# Shaping a nanobody against a cobalamin adenosyltransferase-like protein

The starting design is a nanobody (VHH) that sits across helices and neighbouring strands of its target, a cobalamin adenosyltransferase-like domain-containing protein from Thermoproteaceae. All structures and outcomes here are computed rather than measured, so real binding may differ.

Target sequence: MPVVSKPCIYAGTCPGDLGDTEVLWFGRQLCVSKASGIIKVFGALETALSYINAAAVLCRRQRKCLMRAYWSLFYLGFYLSTGAEKYYTKSVSMLQKAVRCVYPMLSDTPLGWLICLDRCCATINNARVWVRWVERRLAAVEEGREAIFVLNHLGSLLFELMRTRHHAVKTASGYTVVKPQKAHPPPVWLNEENTTASPS

Starting design: DVQLVESGGGLVQPGGSLRLSCAASESIAGVIAMAWYRQGPGEQRELVAVILSDGDTNYADSVKGRFTISRDNAKNMVYLLMSNLRPEDTAVYYCNRIQAGPWGQGTQVTVSS

Structure prediction before any mutation:
Amino acid sequence: MPVVSKPCIYAGTCPGDLGDTEVLWFGRQLCVSKASGIIKVFGALETALSYINAAAVLCRRQRKCLMRAYWSLFYLGFYLSTGAEKYYTKSVSMLQKAVRCVYPMLSDTPLGWLICLDRCCATINNARVWVRWVERRLAAVEEGREAIFVLNHLGSLLFELMRTRHHAVKTASGYTVVKPQKAHPPPVWLNEENTTASPS
Amino acid sequence: DVQLVESGGGLVQPGGSLRLSCAASESIAGVIAMAWYRQGPGEQRELVAVILSDGDTNYADSVKGRFTISRDNAKNMVYLLMSNLRPEDTAVYYCNRIQAGPWGQGTQVTVSS
Repeated sequence: MPVVSKPCIYAGTCPGDLGDTEVLWFGRQLCVSKASGIIKVFGALETALSYINAAAVLCRRQRKCLMRAYWSLFYLGFYLSTGAEKYYTKSVSMLQKAVRCVYPMLSDTPLGWLICLDRCCATINNARVWVRWVERRLAAVEEGREAIFVLNHLGSLLFELMRTRHHAVKTASGYTVVKPQKAHPPPVWLNEENTTASPS
Repeated sequence: DVQLVESGGGLVQPGGSLRLSCAASESIAGVIAMAWYRQGPGEQRELVAVILSDGDTNYADSVKGRFTISRDNAKNMVYLLMSNLRPEDTAVYYCNRIQAGPWGQGTQVTVSS
């Protein structure tokens, strides 16, 4: 069945029993399928906010930066809901504050595939993945494409915050363990991916 | 779970003024955004005005310069002062948060020429 975007007046309240729901999208209260691209954008956005919040609770040293990222994404949601340009501006302003917050924390860690070694890092990564999911879902809808700018930068910022936590990086020369203050040998279980199936 | 009761609507001549009130059942001091919406005959509900907890406001283009939204967190009230009313402002007006339901009964504003 085609997705019908009708004013709720014509159908009364959204019937709900056909898998539809109400949503505010750029200032209009629409009745849309729960499977619609608009609902998927807000679903992913709420999930991303939840993970950034969880990371802020868990990650004391990164909390300030994480909460700035949280409010950037939050006001982006208000922009998508209302169409009001001032909320996009608030979102970008908070993004800039988050970037300035992260900048002094950057470290010279090796580039490569990152594996988190603490809960904070892993929780930030969950937030990052969901921010990228919002970005992909938003690319599939017609309005609000400028929000992709904010989402892309938030994703990068969250990745940089992960690098400030305990993690390992797989490079051409093997695993390097990084802690913010000192290095550790890689945990034994990271070596279980050896192609010879050797128990190392 | 916040109940919202709209009032202050009525019949008014073009160019007249009305002040709408919205009483909330719970504290709105922590609610980041409160809004007024309207729904004209046969139309979808649309956003009219938003007020943030820091006092920042935003208005639909159709009402800019004529409507003023305000909030009184101590009284759990949100207001919409409507000036220079036009027949096209005729609608049921609703108060709510952003991206929230359920809706109250609304308050009817009728601007008759």

Numbering is sequential along each chain, rather than following an antibody scheme.

The binder's CDR1 and CDR2 loops rest on a helical face carrying the target's Phe74, Phe78 and Tyr87, while CDR2 aspartates pair with the target's Lys86 and Lys90. CDR3 reaches between the target's Leu24 and Phe78. The framework also takes part, forming backbone hydrogen bonds with the target's Gly27 and Gln29.

## The binder's CDR loops

The first variant is p.Ile32Phe + p.Asn58Ser. Ile32, in CDR1, lies against the target's Trp71, Phe74 and Phe78, and Asn58, in CDR2, against its Ala84 and Lys86. Is this a gain, a loss or neutral for binding? It is a predicted gain, and becomes the best design so far.

The pose shifts: Phe32 meets the target's Phe74, Tyr75 and Phe78, Ser58 hydrogen-bonds to its Tyr87, and the binder's Asp54 loses a salt bridge to the target's Lys90. A phenyl ring plausibly suits this aromatic patch, but either change could be responsible.

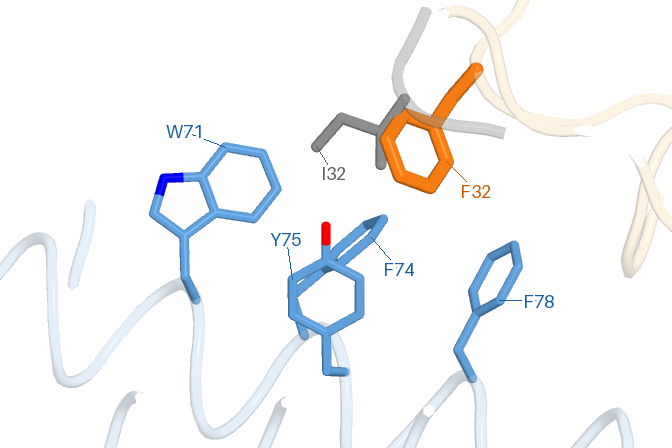
The p.Ile32Phe change near the target's Trp71, Phe74, Tyr75 and Phe78, with the old side chain gray, the new one orange and target residues blue. Each close-up shows one of several predicted models, with close polar atoms joined by dashes; only those that persist from model to model count as bonds in the text.

Next comes p.Phe32Trp + p.Asp56Glu. Phe32 occupies that aromatic patch, and Asp56, in CDR2, forms salt bridges with the target's Lys86 and Lys90. What is the consequence for binding? Predicted binding is reduced, so both changes are dropped.

Glu56 keeps the salt bridges, while Trp32 touches the target's Trp71 instead of Tyr75 in a shifted pose. Either larger side chain may disturb the fit.

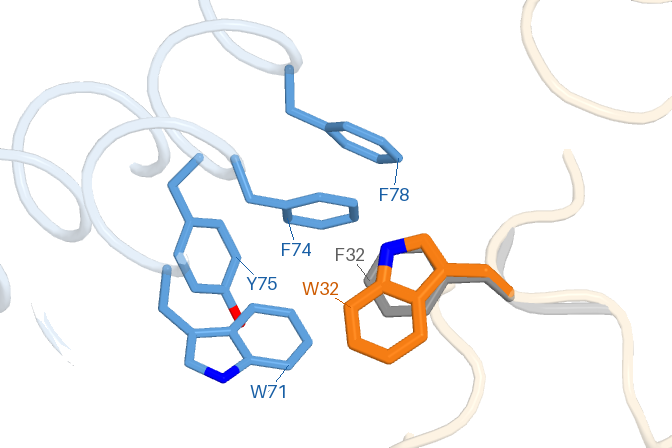
The p.Phe32Trp change beside the target's Trp71, Phe74, Tyr75 and Phe78.

In CDR3, p.Ala100Gly removes a methyl group that has no lasting contact with the target. Does the variant gain or lose affinity? It gains predicted affinity and becomes the best design so far.

Gly100 makes no lasting contact either, so contacts do not explain the result. Glycine's backbone freedom may help the loop settle.

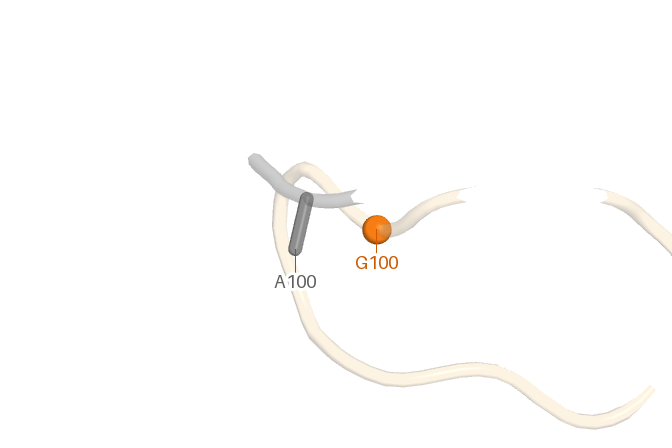
The p.Ala100Gly change, with no target residue close enough to draw.

## Around the target's Phe78

The change p.Ala33Ile enlarges a CDR1 residue that rests on the target's Phe78. Does it outperform the best design so far? No, it is predicted to bind far less well and is discarded.

The variant cannot be placed reliably on the target. There may be too little room beside the ring for a branched side chain.

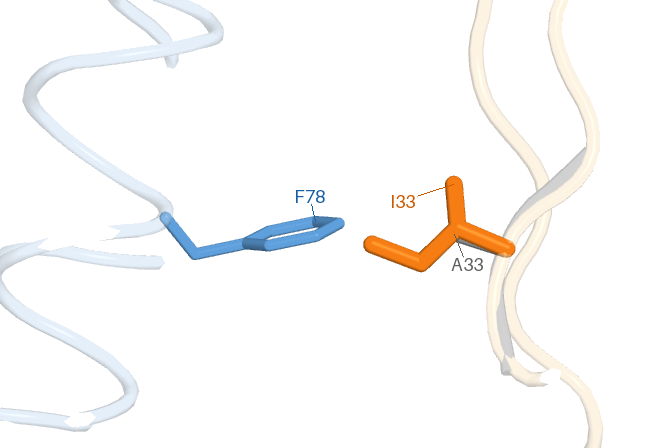
The p.Ala33Ile change beside the target's Phe78.

With p.Ala33Val, the same alanine against the target's Phe78 grows by a smaller step. Does the binder hold on any differently? Yes, its predicted hold is much weaker, so alanine stays.

Again no dependable pose emerges, suggesting that even valine is too bulky here.

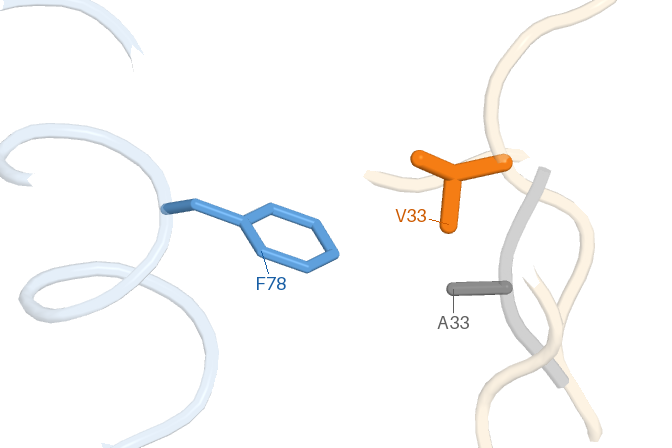
The p.Ala33Val change beside the target's Phe78.

## CDR2 and the helical face

The change p.Ser58Ala removes the hydroxyl from a serine that touches and hydrogen-bonds to the target's Tyr87. Does this strengthen binding? No, predicted binding stays about the same, and serine is retained.

Ala58 lies against the target's Lys86 and Tyr87. The hydrogen bond appears dispensable, at least with another small residue in its place.

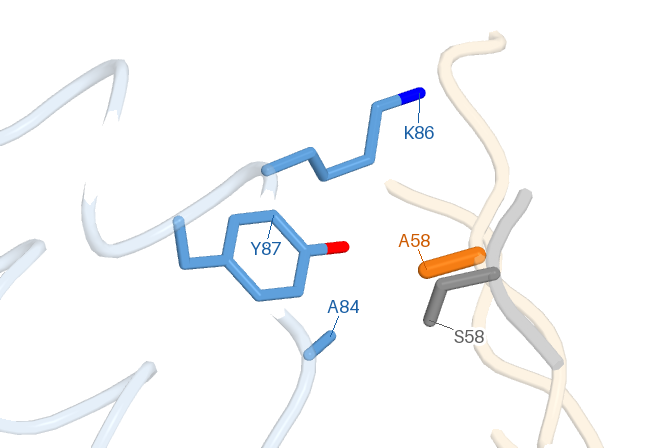
The p.Ser58Ala change near the target's Ala84, Lys86 and Tyr87.

In p.Asp56Ser, a neutral residue replaces the aspartate paired with the target's Lys86 and Lys90. Is that a gain, a loss or neutral? It is a large predicted loss, and aspartate stays.

The binding pose becomes uncertain. Serine cannot form salt bridges, so the negative charge probably helps anchor CDR2 to these lysines.

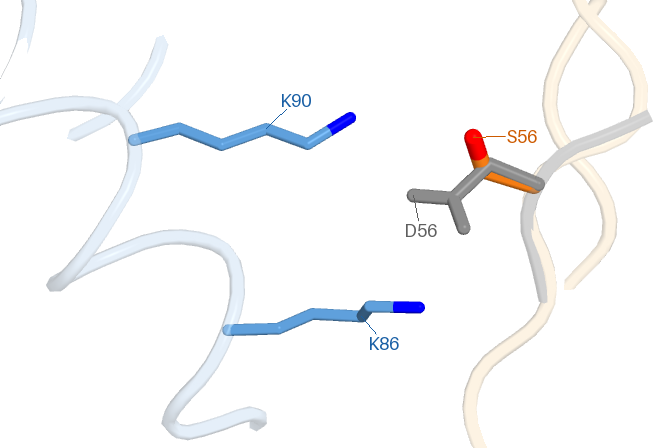
The p.Asp56Ser change near the target's Lys86 and Lys90.

Now take p.Phe32Leu + p.Thr57Arg. Phe32 contacts the target's Phe74, Tyr75 and Phe78, while the backbone of Thr57 hydrogen-bonds to its Lys86. What happens to binding? Predicted binding is sharply reduced, and neither change is kept.

In a shifted pose, Leu32 reaches only the target's Phe74, and the binder's Ile98 leaves the target's Phe78. Arg57 keeps the backbone hydrogen bond. Poorer aromatic coverage could be to blame, as could a positive charge near the target's lysines.

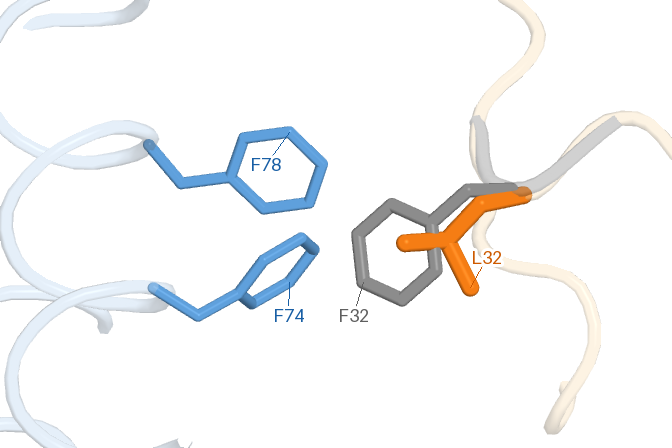
The p.Phe32Leu change near the target's Phe74 and Phe78.

The change p.Leu52His replaces a CDR2 leucine nestled against the target's Phe78 and Tyr87. Does affinity rise or fall? Predicted affinity falls steeply, so leucine remains.

The variant finds no trustworthy placement. A flat, polar histidine is probably a poor substitute for a nonpolar side chain between these rings.

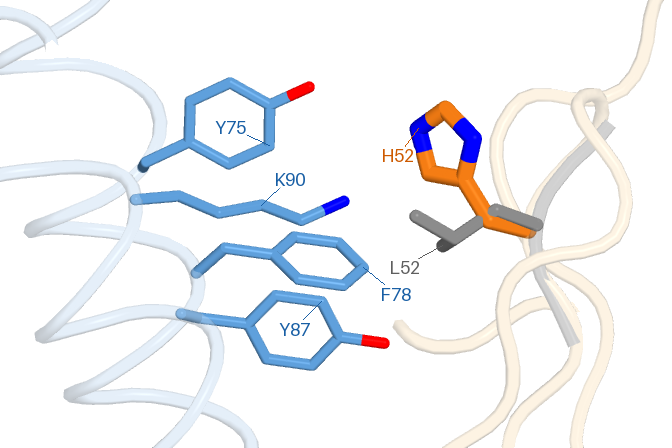
The p.Leu52His change near the target's Tyr75, Phe78, Tyr87 and Lys90.

Nearby, p.Val50Leu lengthens a residue that only grazes the target's Phe78, Thr82 and Tyr87. Does this variant outperform the best design so far? Yes, it is predicted to bind better and takes over that role.

Leu50 settles against those same residues, probably filling space that valine leaves open. The target's Tyr87 now hydrogen-bonds to the binder's Asp56 instead of Ser58, and the binder's Ile98 gains contact with the target's Thr82.

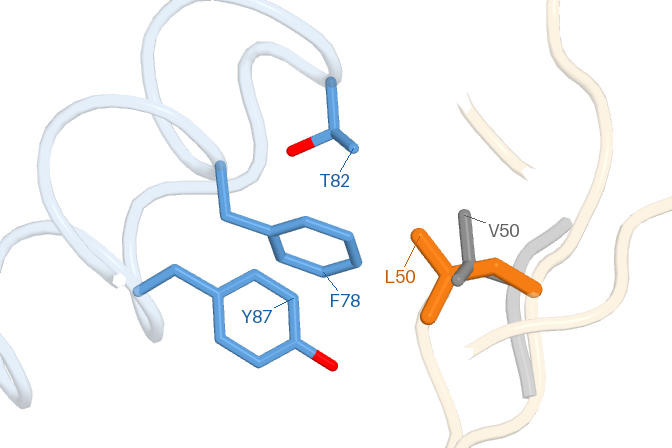
The p.Val50Leu change near the target's Phe78, Thr82 and Tyr87.

## CDR3 and the target's strands

The change p.Gly101Leu adds a side chain at a CDR3 position with no persistent target contact. Does the binder hold on any differently? Not really: the predicted hold is about the same, and glycine stays.

Leu101 merely brushes the target's Glu22, which probably offers little to a hydrophobic group.

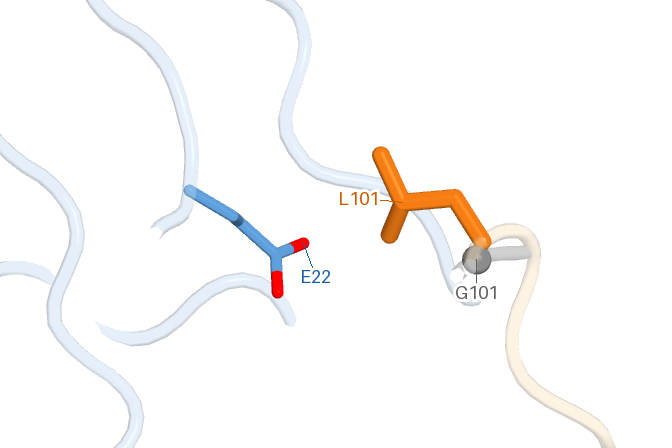
The p.Gly101Leu change near the target's Glu22.

Next is p.Gln99Phe. The binder's Gln99 lies against the target's Leu24 and Ser81, hydrogen-bonding to the Leu24 backbone and to Ser81. Does the change strengthen binding? No, predicted binding becomes far weaker, so glutamine is kept.

Phe99 touches the target's Phe78 and Ser81, but its ring cannot replace those hydrogen bonds, which probably matter. The binder's Phe32 also loses the target's Tyr75, and its framework Tyr37 loses the target's Leu24.

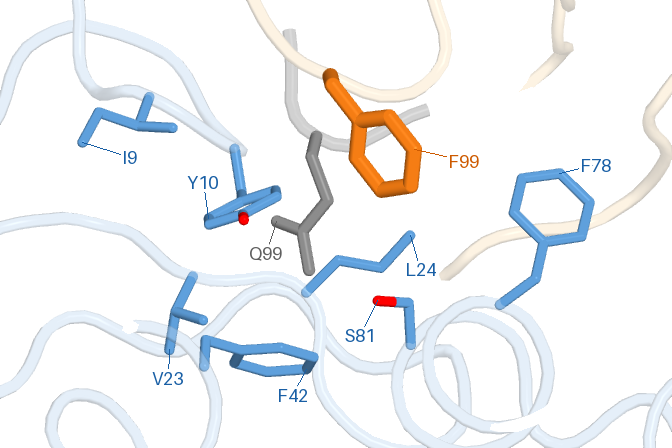
The p.Gln99Phe change among target residues including Leu24, Phe42, Phe78 and Ser81.

With p.Gly101Arg, a positive charge replaces the glycine that makes no lasting target contact. Is this a gain, a loss or neutral? The prediction is roughly neutral, and the change is not adopted.

Arg101 meets the target's Glu22 in a salt bridge, while the binder's Ile98 loses the target's Thr82. The ion pair may be worth little, or the lost contact may offset it.

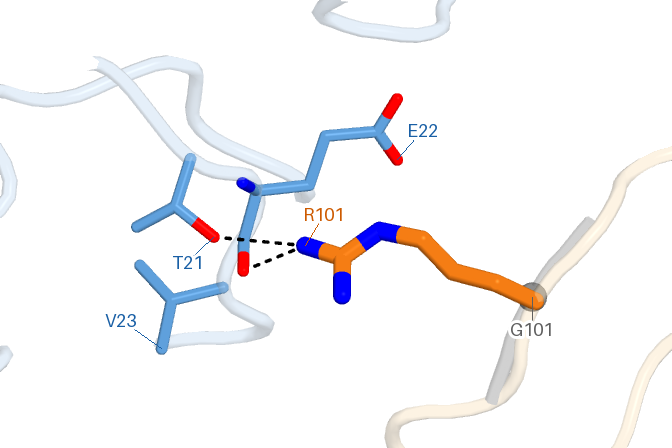
The p.Gly101Arg change near the target's Thr21, Glu22 and Val23.

## Across the helices and strands

The change p.Ala33Val returns, now with Leu50 in the binder and Ala33 still resting on the target's Phe78. What is the consequence here? Predicted binding is greatly reduced, and alanine stays.

Val33 does touch the target's Phe78, but the neighbouring Phe32 loses both that ring and Tyr75, and the binder's Tyr37 loses the target's Leu24. The added bulk seems to push other contacts apart.

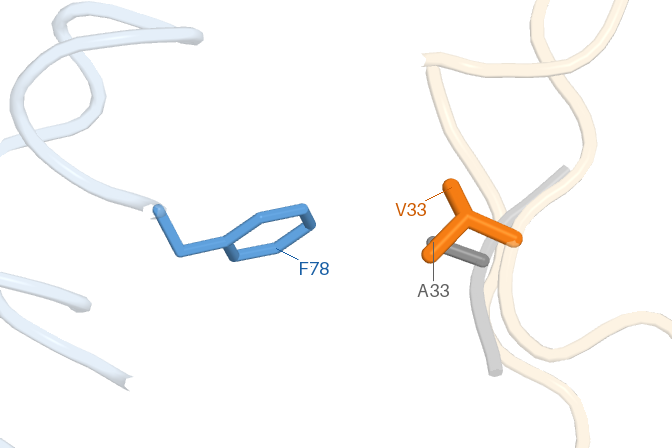
The p.Ala33Val change next to the target's Phe78.

In CDR2, p.Ser58Leu enlarges a serine that now only skims the target's Ala84, Lys86 and Tyr87. Does the variant gain or lose affinity? It loses a great deal of predicted affinity and is set aside.

Leu58 contacts the target's Thr82, Ala84 and Lys86, and the binder's Arg45 gains a salt bridge with the target's Glu22. However, the binder's Phe32, Tyr37 and Leu50 lose the target's Tyr75, Leu24 and Thr82, respectively. Since alanine is tolerated here, leucine's size is the likely problem.

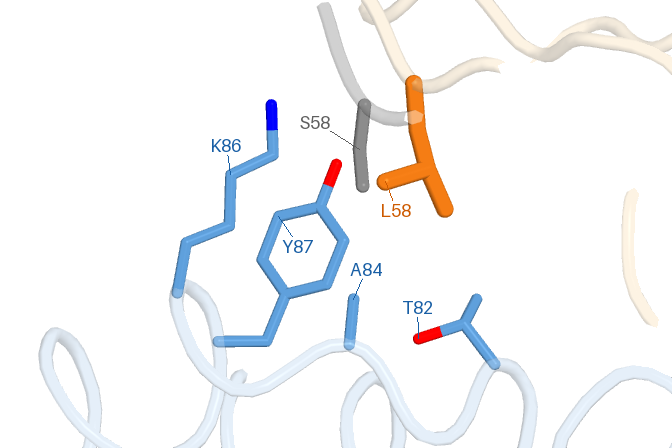
The p.Ser58Leu change near the target's Thr82, Ala84, Lys86 and Tyr87.

The variant p.Arg97Phe + p.Gly101Pro alters CDR3 residues that both lack lasting target contacts. Does it outperform the best design so far? No, it is predicted to fall far short, and both changes are dropped.

Phe97 reaches the target's Val3 and Pro101 its Glu22, but the binder's Gln99 loses its hydrogen bond to the target's Leu24 backbone. The binder's Tyr37 and Arg45 also loosen from the target's Leu24 and Gln29, respectively. Either change might reshape the loop, and their effects cannot be separated.

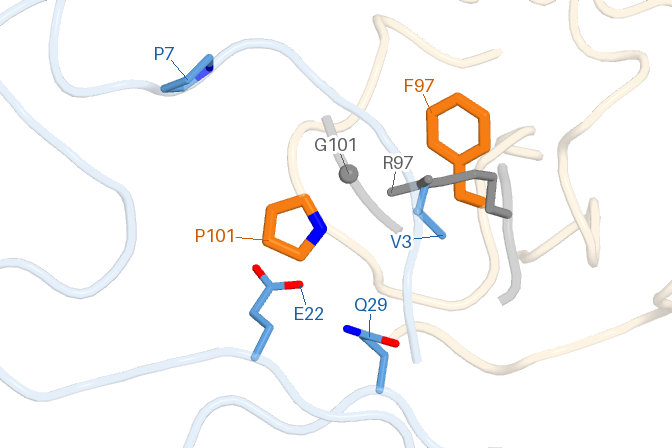
The p.Arg97Phe + p.Gly101Pro changes near the target's Val3, Pro7, Glu22 and Gln29.

## The interface as a whole

The best design overall carries p.Ile32Phe + p.Val50Leu + p.Asn58Ser + p.Ala100Gly. It is predicted to bind far better than the start, with a confidently modelled interface.

Final design: DVQLVESGGGLVQPGGSLRLSCAASESIAGVFAMAWYRQGPGEQRELVALILSDGDTSYADSVKGRFTISRDNAKNMVYLLMSNLRPEDTAVYYCNRIQGGPWGQGTQVTVSS

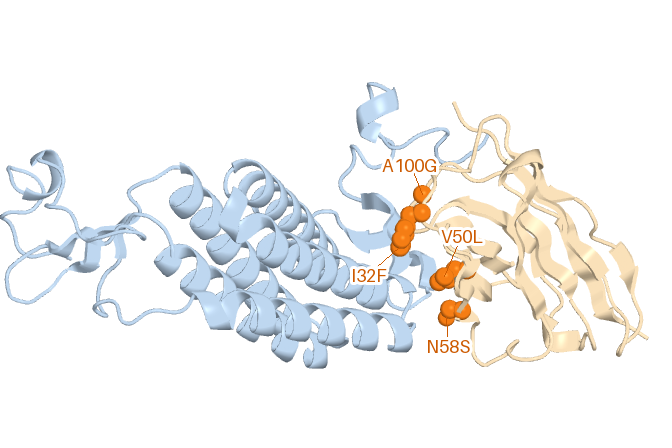
The whole final complex, with the target pale blue, the binder pale orange and side chains that differ from the start as orange spheres.

The predictions favor close nonpolar cover around the target's Phe78, supplied by the binder's Ala33, Leu50, Leu52 and Ile98. They also lean toward phenylalanine at binder position 32, although that position is never changed alone.

For polar anchors, they favor the binder's Asp56 facing the target's Lys86 and Lys90, and its Gln99 bonding to the target's Leu24 backbone and Ser81. The framework's backbone bonds to the target's Gly27 and Gln29 persist from start to finish. Small side chains suit binder positions 33 and 58, glycine is preferred to alanine at 100, and leucine or arginine at 101 brings no clear benefit.

The predictions argue against branched bulk at binder positions 33 and 58, a polar ring at 52, removing the charge at 56, and giving up the hydrogen bonds at 99. They favor added bulk where it fills a gap, as Leu50 appears to, while leaving the neighbouring contacts largely intact.